Researcher: The target is a sulfocyanin-like C-terminal domain-containing protein from Deinococcales: MKKILFVAGLLMLGQASAATYVSNDAATKTATITVNAGEGSDNGGLNFNGADHGKKGFTIPAGWTVKMVFKNVGMMPHSAVVTKGATLPSSITEKDAAFAKAYTSKLAGGIAGGSKAETVVFKVGKAGTYNLVCGVPGHGLGGQYVGFMVSGTAKTASFK

The starting minibinder has 64 residues: MTKPEKAFVKFMVKNMGYTEKQAKEQVKDHPKFWKKLAEFYEKNKGKLPKKPAEAYKAFLEYMR

Structure prediction before any mutation:
């Protein structure tokens, strides 16, 4: 009987996590995602939303529009790009973007900490496994990436 | 560049995935950040960890 209360607590945690970094508009097939580079000290600040080394990731329904609200909340220069495939390139440029315009205004040069947030709008295409990676040299190899899955079956975007 | 900044640029090129051109551009584009990082490198006499995440974690502790 007490195990029923356990299920209710689990549902509450799941809803809070989803609402923090992802907002869905199913009518327009649009996901607004929050990407805070350097959130806290995890992985030496080489993180997105406090996650590193692909430990968490976004899932986006195929064909949806993504509004990425990028903010560098850390101290180091950071950037973001959605790259093709699960294997990280050693050097990252706009040519490594999986989708047209799926990157911040700077890549290798980085956006300074405390800069005004950027909204980057792009359409995700083919279902598959991608990564959201910092393009500042050494940051991706240092583990500054989260998953970016484009799903043919998901009905909503999430960050888990 | 100062002697500590030159030594730190060499560390970044060797260990952090920078080319020398990229490191010089970073110093130009983010001068306050790089100056602070180079000062930290000098104070540790070049004994920073060689893995990027570990080196940057040590820097964040310095800046706290």
């Amino acid at each position: 009987m007490k195990k029923i209360l356990f299920v209710a607590g689990l549902l509450m945690l799941g809803q809070a996590s989803a609402a923090t970094y992802v907002s869905n508009d199913a009518a327009t097939k649009t996901a607004t995602i929050t990407v805070n580079a350097g959130e806290g000290s995890d992985n030496g600040g080489l993180n997105f939303n406090g996650a590193d080394h692909g430990k968490k990731g976004f899932t986006i329904p195929a064909g949806w529009t993504v509004k990425m609200v990028f903010k560098n909340v850390g101290m180091m220069p950071h950037s973001a790009v959605v790259t093709k495939g699960a294997t990280l390139p050693s050097s990252i440029t706009e040519k490594d973007a999986a989708f047209a315009k799926a990157y911040t205004s700077k890549l290798a040069g980085g956006i300074a900490g405390g800069s005004k947030a950027e909204t980057v709008v792009f359409k995700v295409g083919k279902a598959g496994t991608y990564n959201l990676v910092c393009g500042v040299p050494g940051h991706g190899l240092g583990g500054q990436y989260v998953g970016f899955m484009v799903s043919g079956t998901a009905k909503t975007a999430s960050f888990k | 560049m100062t002697k500590p900044e030159k030594a730190f640029v060499k560390f970044m090129v060797k260990n952090m995935g920078y080319t020398e051109k990229q490191a010089k551009e970073q110093v130009k584009d983010h001068p306050k950040f790089w100056k602070k990082l180079a000062e930290f490198y000098e104070k540790n006499k070049g004994k920073l960890p060689k893995k990027p995440a570990e080196a940057y974690k040590a820097f964040l502790e310095y800046m706290r």

What is the site like?

Modeller: It is mostly loops, with exposed backbone around target A108 to A112 and nonpolar side chains at M75, M76, P77 and P137. Binder helix 2 and its flanking loops meet the A108 stretch and P137, F33 in helix 3 covers M75 to P77, and helix 4 reaches from G142 to M75. Every structure and binding outcome here is computed, not measured.

Researcher: Binder H30 lies against target P77 and A112 and hydrogen-bonds to the G109 backbone, while binder P52 touches target G142. Does H30→N/P52→M leave predicted affinity intact?

Modeller: No, it drops. The mutant has no reliable pose, and the loss can't be divided between the two mutations. The starting design remains the parent, the best so far on which each mutant is built.

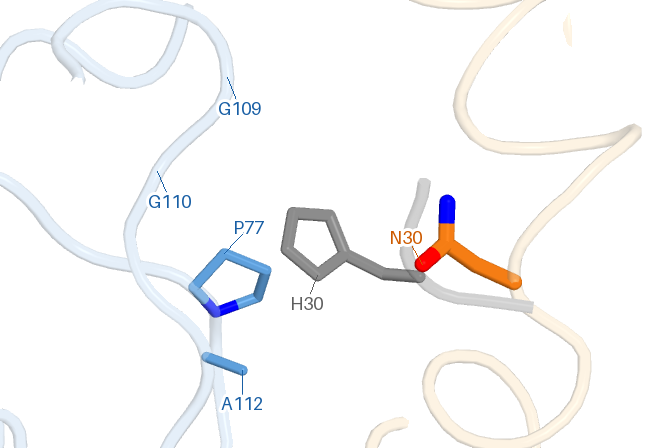
H30→N overlaid on the parent's pose, with the old side chain gray, the new one orange and target P77, G109, G110 and A112 blue. Here and below, any dashes link polar atoms that lie close in one sampled model; the discussion ignores those that don't recur across predictions.

Researcher: Take H30→N alone, in that same loop beside target P77 and G109. Is it predicted to be tighter or looser than the parent?

Modeller: Looser, again with an uncertain pose. Asparagine can donate a hydrogen bond, but it is shorter and has no ring, so it probably can't combine bonding and packing as histidine does.

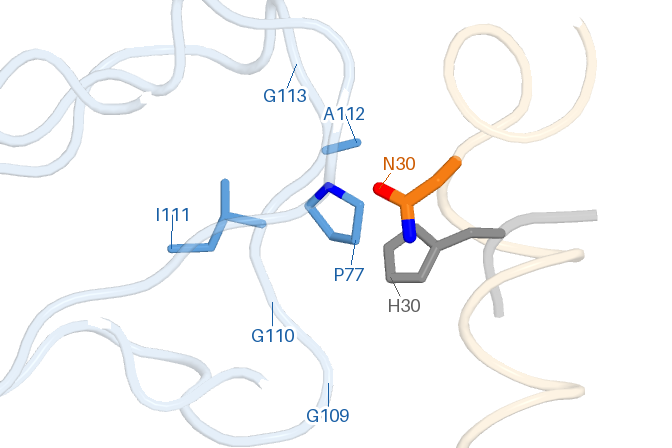
H30→N beside target P77 and G109 to G113.

Researcher: Binder Q26, in helix 2, hydrogen-bonds to the target backbone at A108 and G109, near H30. If I drop Q26→S/H30→Y from the panel, do I miss a better binder?

Modeller: No, predicted binding declines, and the model can't place the mutant with confidence. Serine may be too short to reach the backbone, or tyrosine too large for the histidine's space.

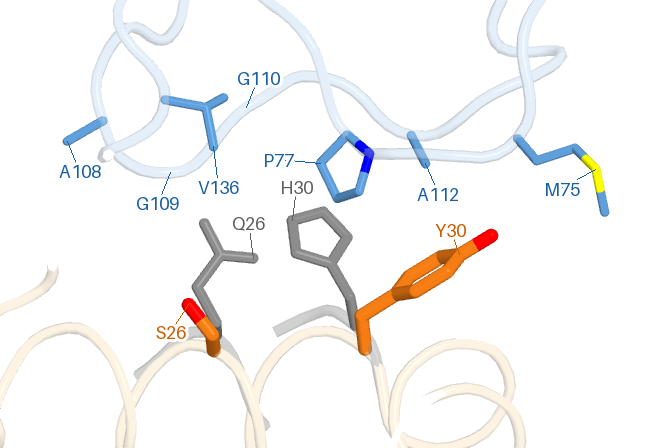
Q26→S/H30→Y overlaid on the parent's pose, near target P77, A108, G109 and A112.

Researcher: Binder W34, in helix 3, has no lasting contact with the target. Does W34→Y show enhanced predicted affinity?

Modeller: Yes, greatly enhanced, and it becomes the parent. Y34 only grazes target P77, but binder Y18 gains a hydrogen bond to the target P137 backbone. The smaller ring may let the binder settle better, which would make the benefit mostly indirect.

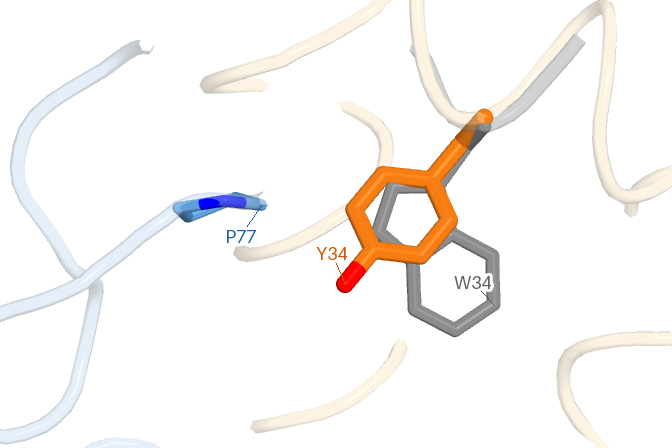
W34→Y near target P77.

Researcher: In this parent, H30 bonds to the backbone of both target G109 and G110, still against P77 and A112. Does H30→N leave affinity intact here?

Modeller: No, predicted affinity drops sharply and the pose becomes unreliable. The histidine appears closely matched to this loop, where glycines leave the backbone easy to reach.

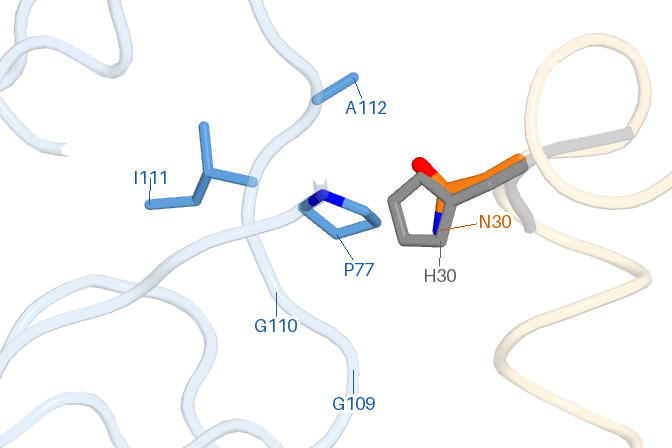
H30→N beside target P77 and G109 to A112.

Researcher: Binder Q26 now bonds to the target backbone at G109. Is Q26→M tighter or looser?

Modeller: Neither; predicted affinity about matches the parent, which stays. M26 rests against target P77 and G109, while its hydrogen bond and that of binder Y18 are lost. Nonpolar contact from a similarly long side chain may make up the difference.

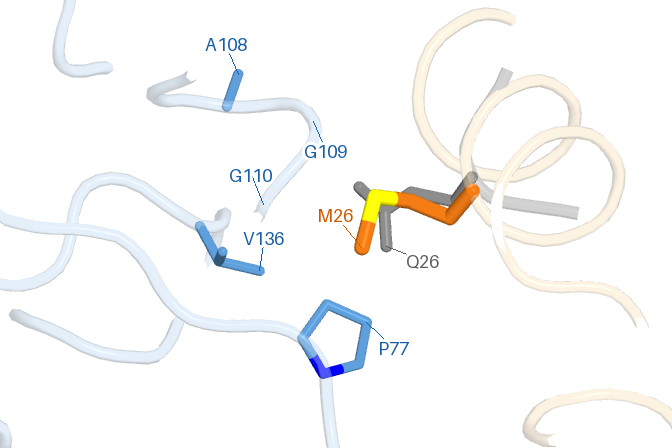
Q26→M near target P77, A108, G109 and V136.

Researcher: Binder M16, in a loop, just brushes target P137 and G138. Would skipping M16→K mean missing a better binder?

Modeller: No, predicted binding declines steeply, with no trustworthy pose. Such light contact doesn't explain the size of the loss. Methionine may support the binder's own loop in a way that charged lysine can't.

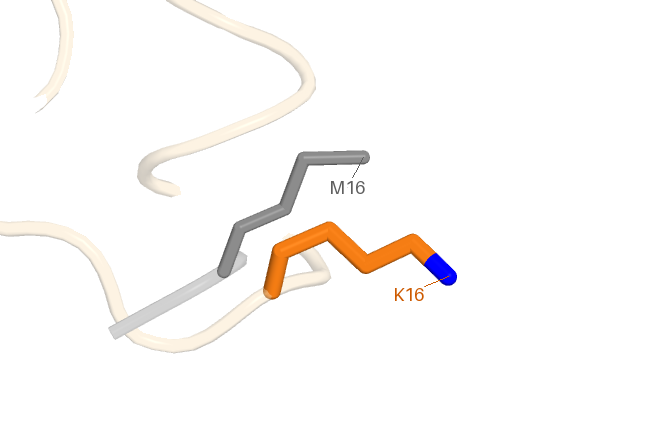
M16→K, with no target residue close enough to be drawn.

Researcher: Binder A53, in helix 4, lightly touches target L46 and G142. Does A53→L enhance predicted affinity?

Modeller: No, it is greatly diminished, and no convincing pose emerges. Leucine's branched side chain probably needs more room than exists here and holds the helix away from the target.

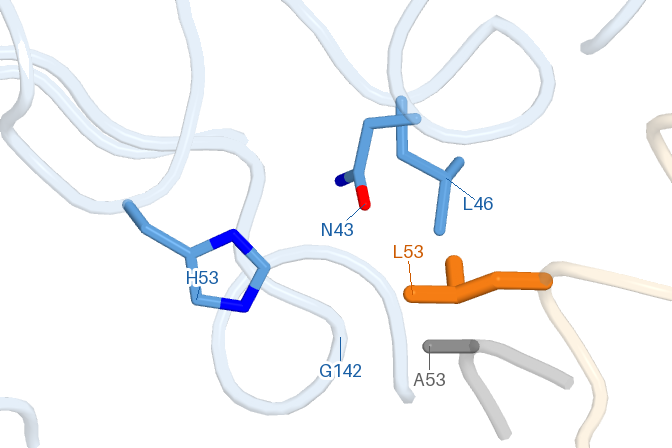
A53→L near target N43, L46, H53 and G142.

Researcher: And A53→S, at that same spot by target L46 and G142? Does it leave affinity intact?

Modeller: Yes, predicted affinity is about unchanged, so the parent stays. S53 sits against target N43. Taken with leucine, this suggests that being small matters more here than being nonpolar.

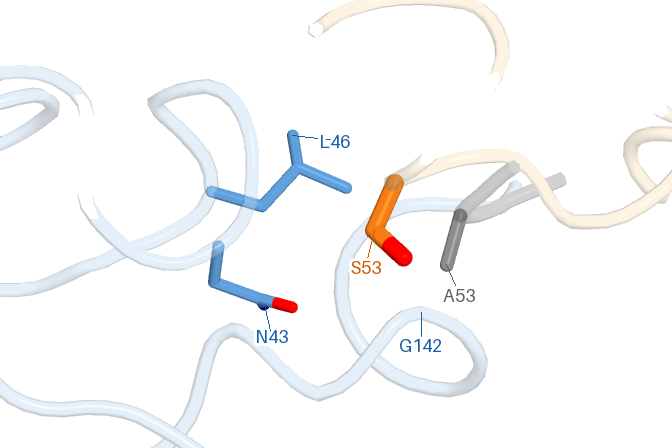
A53→S near target N43, L46 and G142.

Researcher: Q26→M/H30→N replaces both binder residues that bond to the target G109 backbone. Tighter or looser?

Modeller: Much looser by prediction, with the pose in doubt. M26 alone is tolerated and N30 alone is costly, so N30 is the likely cause, and methionine doesn't rescue it.

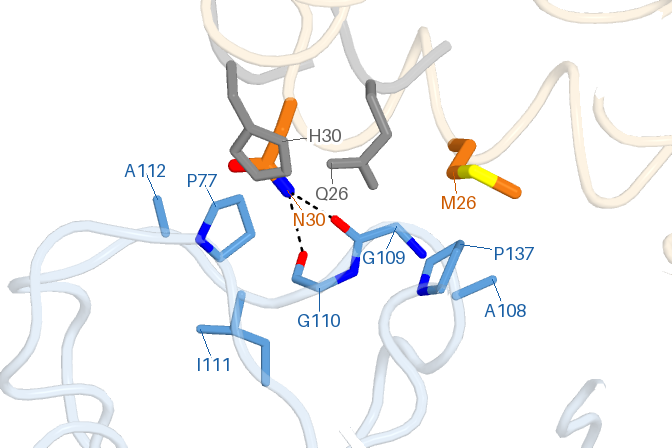
Q26→M/H30→N near target P77, A108 to A112 and P137.

Researcher: Binder Y18, in a loop, leans on target P137 and bonds to its backbone. I'm tempted to drop Y18→Q. Would I lose a better binder?

Modeller: No, predicted binding falls a long way, and the placement is uncertain. Aromatic rings stack well against proline, and flexible, polar glutamine probably offers no equivalent surface.

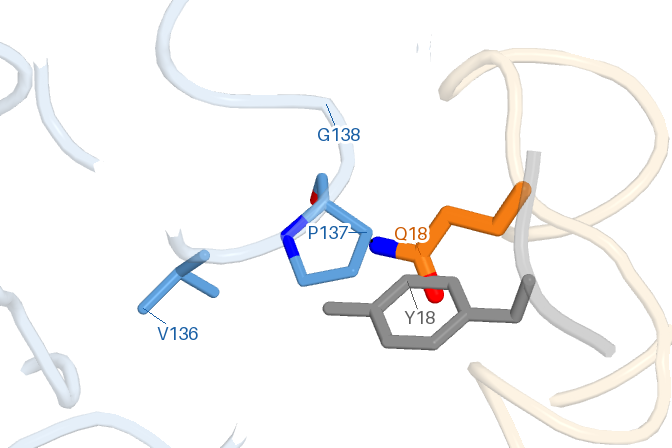
Y18→Q near target V136, P137 and G138.

Researcher: Binder Q22, in helix 2, also touches target P137. Does Q22→L improve on the parent?

Modeller: No, predicted affinity is diminished. L22 keeps P137 and adds target A108, and binder Q26 gains packing against G109, so the contacts don't account for the loss. Perhaps a polar tip suits this spot near exposed backbone.

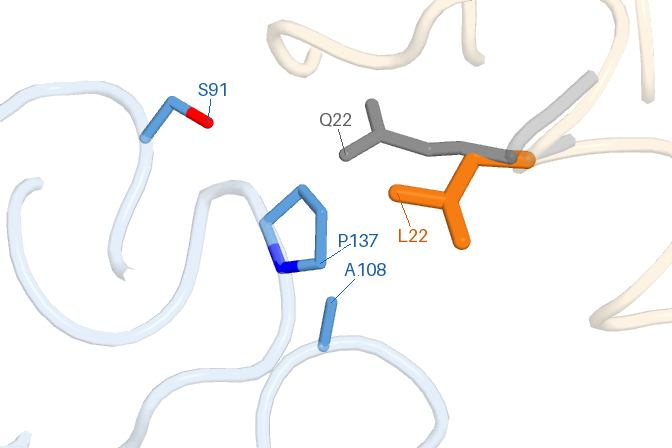
Q22→L near target S91, A108 and P137.

Researcher: Binder L37, in helix 3, makes no persistent target contact, and P52 now only skims target G138. Does L37→M/P52→M preserve affinity?

Modeller: No, predicted affinity drops heavily, without a dependable pose. Neither mutation appears alone on this parent, so the cause could be either one or their combination.

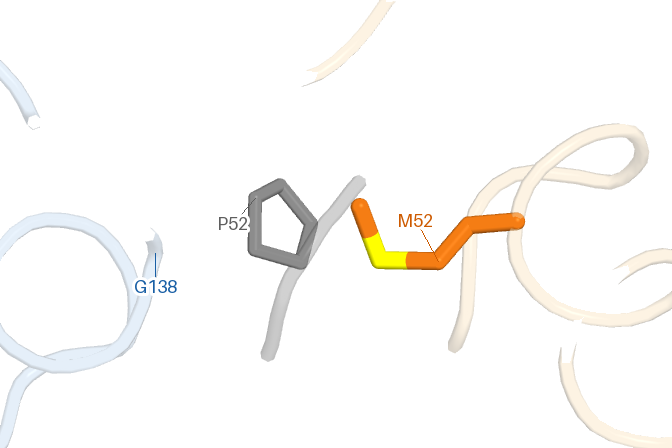
P52→M from the double mutant, overlaid on the parent's pose near target G138.

Researcher: What about H30→N/P52→M on this parent, changing the histidine at target G109 and G110 and the proline by G138? Tighter or looser?

Modeller: Far looser in the prediction, and the pose is unresolved. H30→N alone causes a large loss too, so this tells us little about M52.

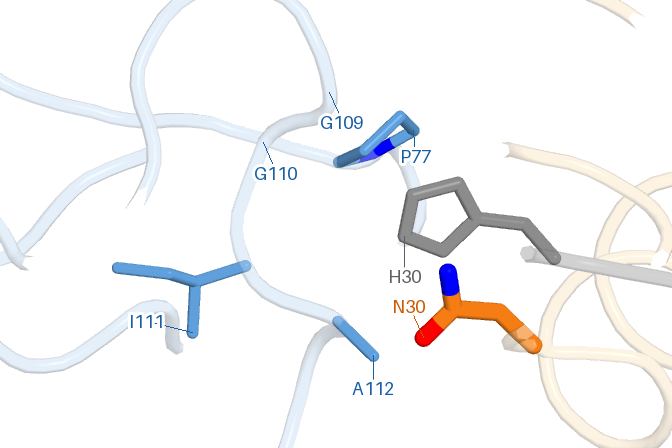
H30→N from the double mutant, beside target P77 and G109 to A112.

Researcher: Back to binder Y18, with its packing and hydrogen bond at target P137. Would leaving out Y18→H cost me a better binder?

Modeller: No, predicted binding declines, though less than with glutamine. H18 keeps the contact with P137 but not the bond. The order of tyrosine, histidine, then glutamine suggests that a ring helps, and that tyrosine's size and hydroxyl add to it.

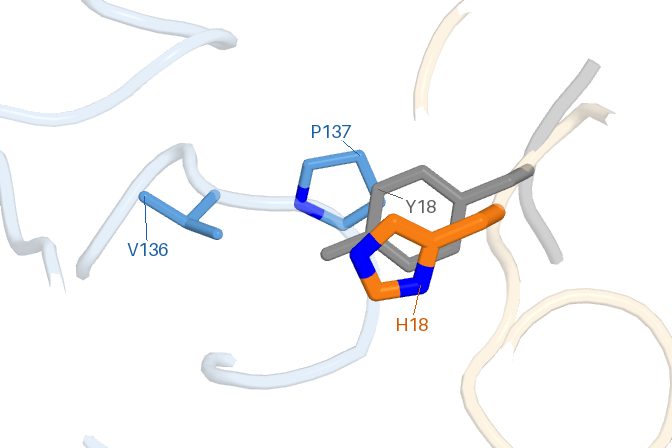
Y18→H near target V136 and P137.

Researcher: In helix 4, binder P52 skims target G138 and binder M63 lies against target M75. Does P52→M/M63→Q enhance predicted affinity?

Modeller: Yes, and it becomes the parent. M52 reaches target L46, G138 and H139, Q63 keeps the M75 contact, and binder Y56 loses L46. Methionine plausibly fills space that proline leaves empty, but the gain belongs to the pair.

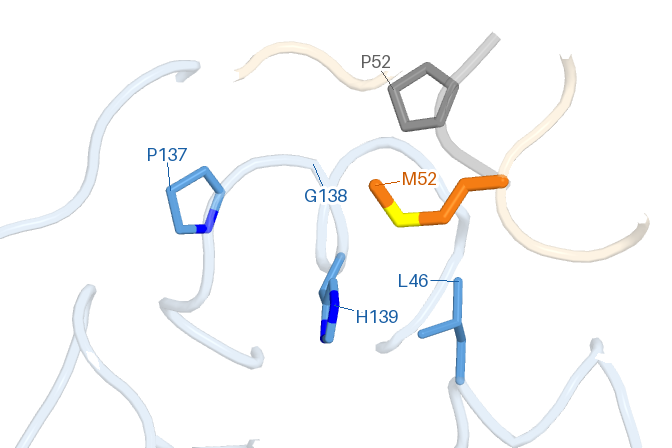
P52→M from the double mutant, near target L46, P137, G138 and H139.

Researcher: Binder L37 still makes no regular contact with the target. Does L37→M alone leave this parent's affinity intact?

Modeller: Predicted affinity actually increases, by a lot, making this the new parent. M37 has no regular target contact either, but binder Y56 regains target L46, so repacking within the binder may seat helix 4 better. This design differs from the much weaker-predicted L37→M/P52→M mutant only by Q63. That residue therefore matters in this setting, though its contacts don't show why.

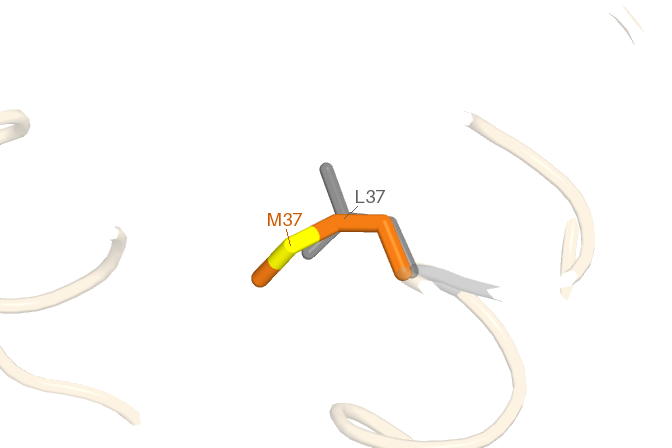
L37→M, with no target residue near enough to be drawn.

Researcher: Binder H30 now touches target P77, I111 and A112 and bonds to the G109 and G110 backbone. Is H30→N tighter or looser here?

Modeller: Looser, as predicted against this parent, which stays. N30 keeps P77 and the G109 bond but loses I111, A112 and the G110 bond, and binder L60 loses target G44. That fits the idea that asparagine does only part of the ring's job.

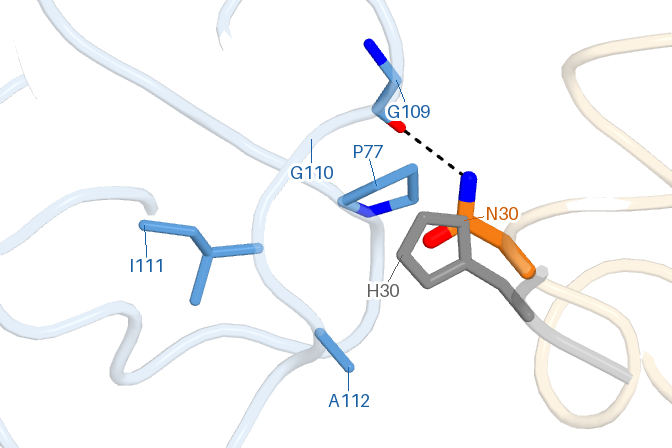
H30→N near target P77 and G109 to A112.

Researcher: Which design is best overall?

Modeller: The one carrying W34→Y/L37→M/P52→M/M63→Q, which has a confidently modelled interface and is predicted to bind far better than the start: MTKPEKAFVKFMVKNMGYTEKQAKEQVKDHPKFYKKMAEFYEKNKGKLPKKMAEAYKAFLEYQR

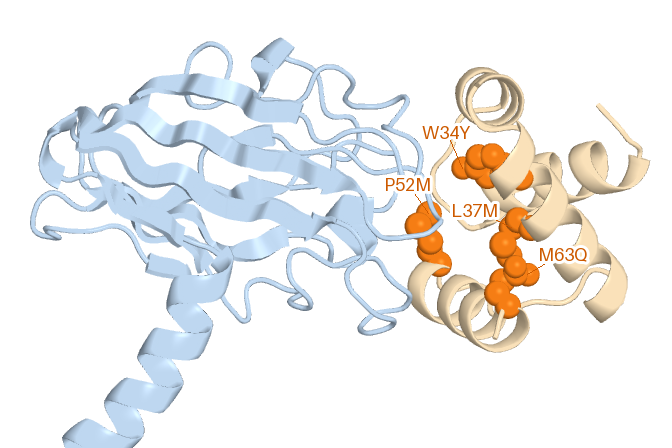
The final complex, with the target pale blue, the binder pale orange and the side chains that differ from the start as orange spheres.

Researcher: So what does this target want from a binder?

Modeller: The predictions favor rings against its prolines and hydrogen bonds to its exposed loop backbone. Binder H30 supplies both around target P77 and G109 to A112, and Y18 does so at P137. Position 26 accepts a long side chain, glutamine or methionine. Binder F33, Y56, F59 and L60 together cover target M75, M76 and nearby loops, though no mutant tests them.

In helix 4, the predictions favor a small residue at 53, and M52 together with Q63. Just off the interface they favor Y34, and M37 once M52 and Q63 are present. They argue against asparagine at 30, glutamine or histidine at 18, lysine at 16, and leucine at 22 or 53.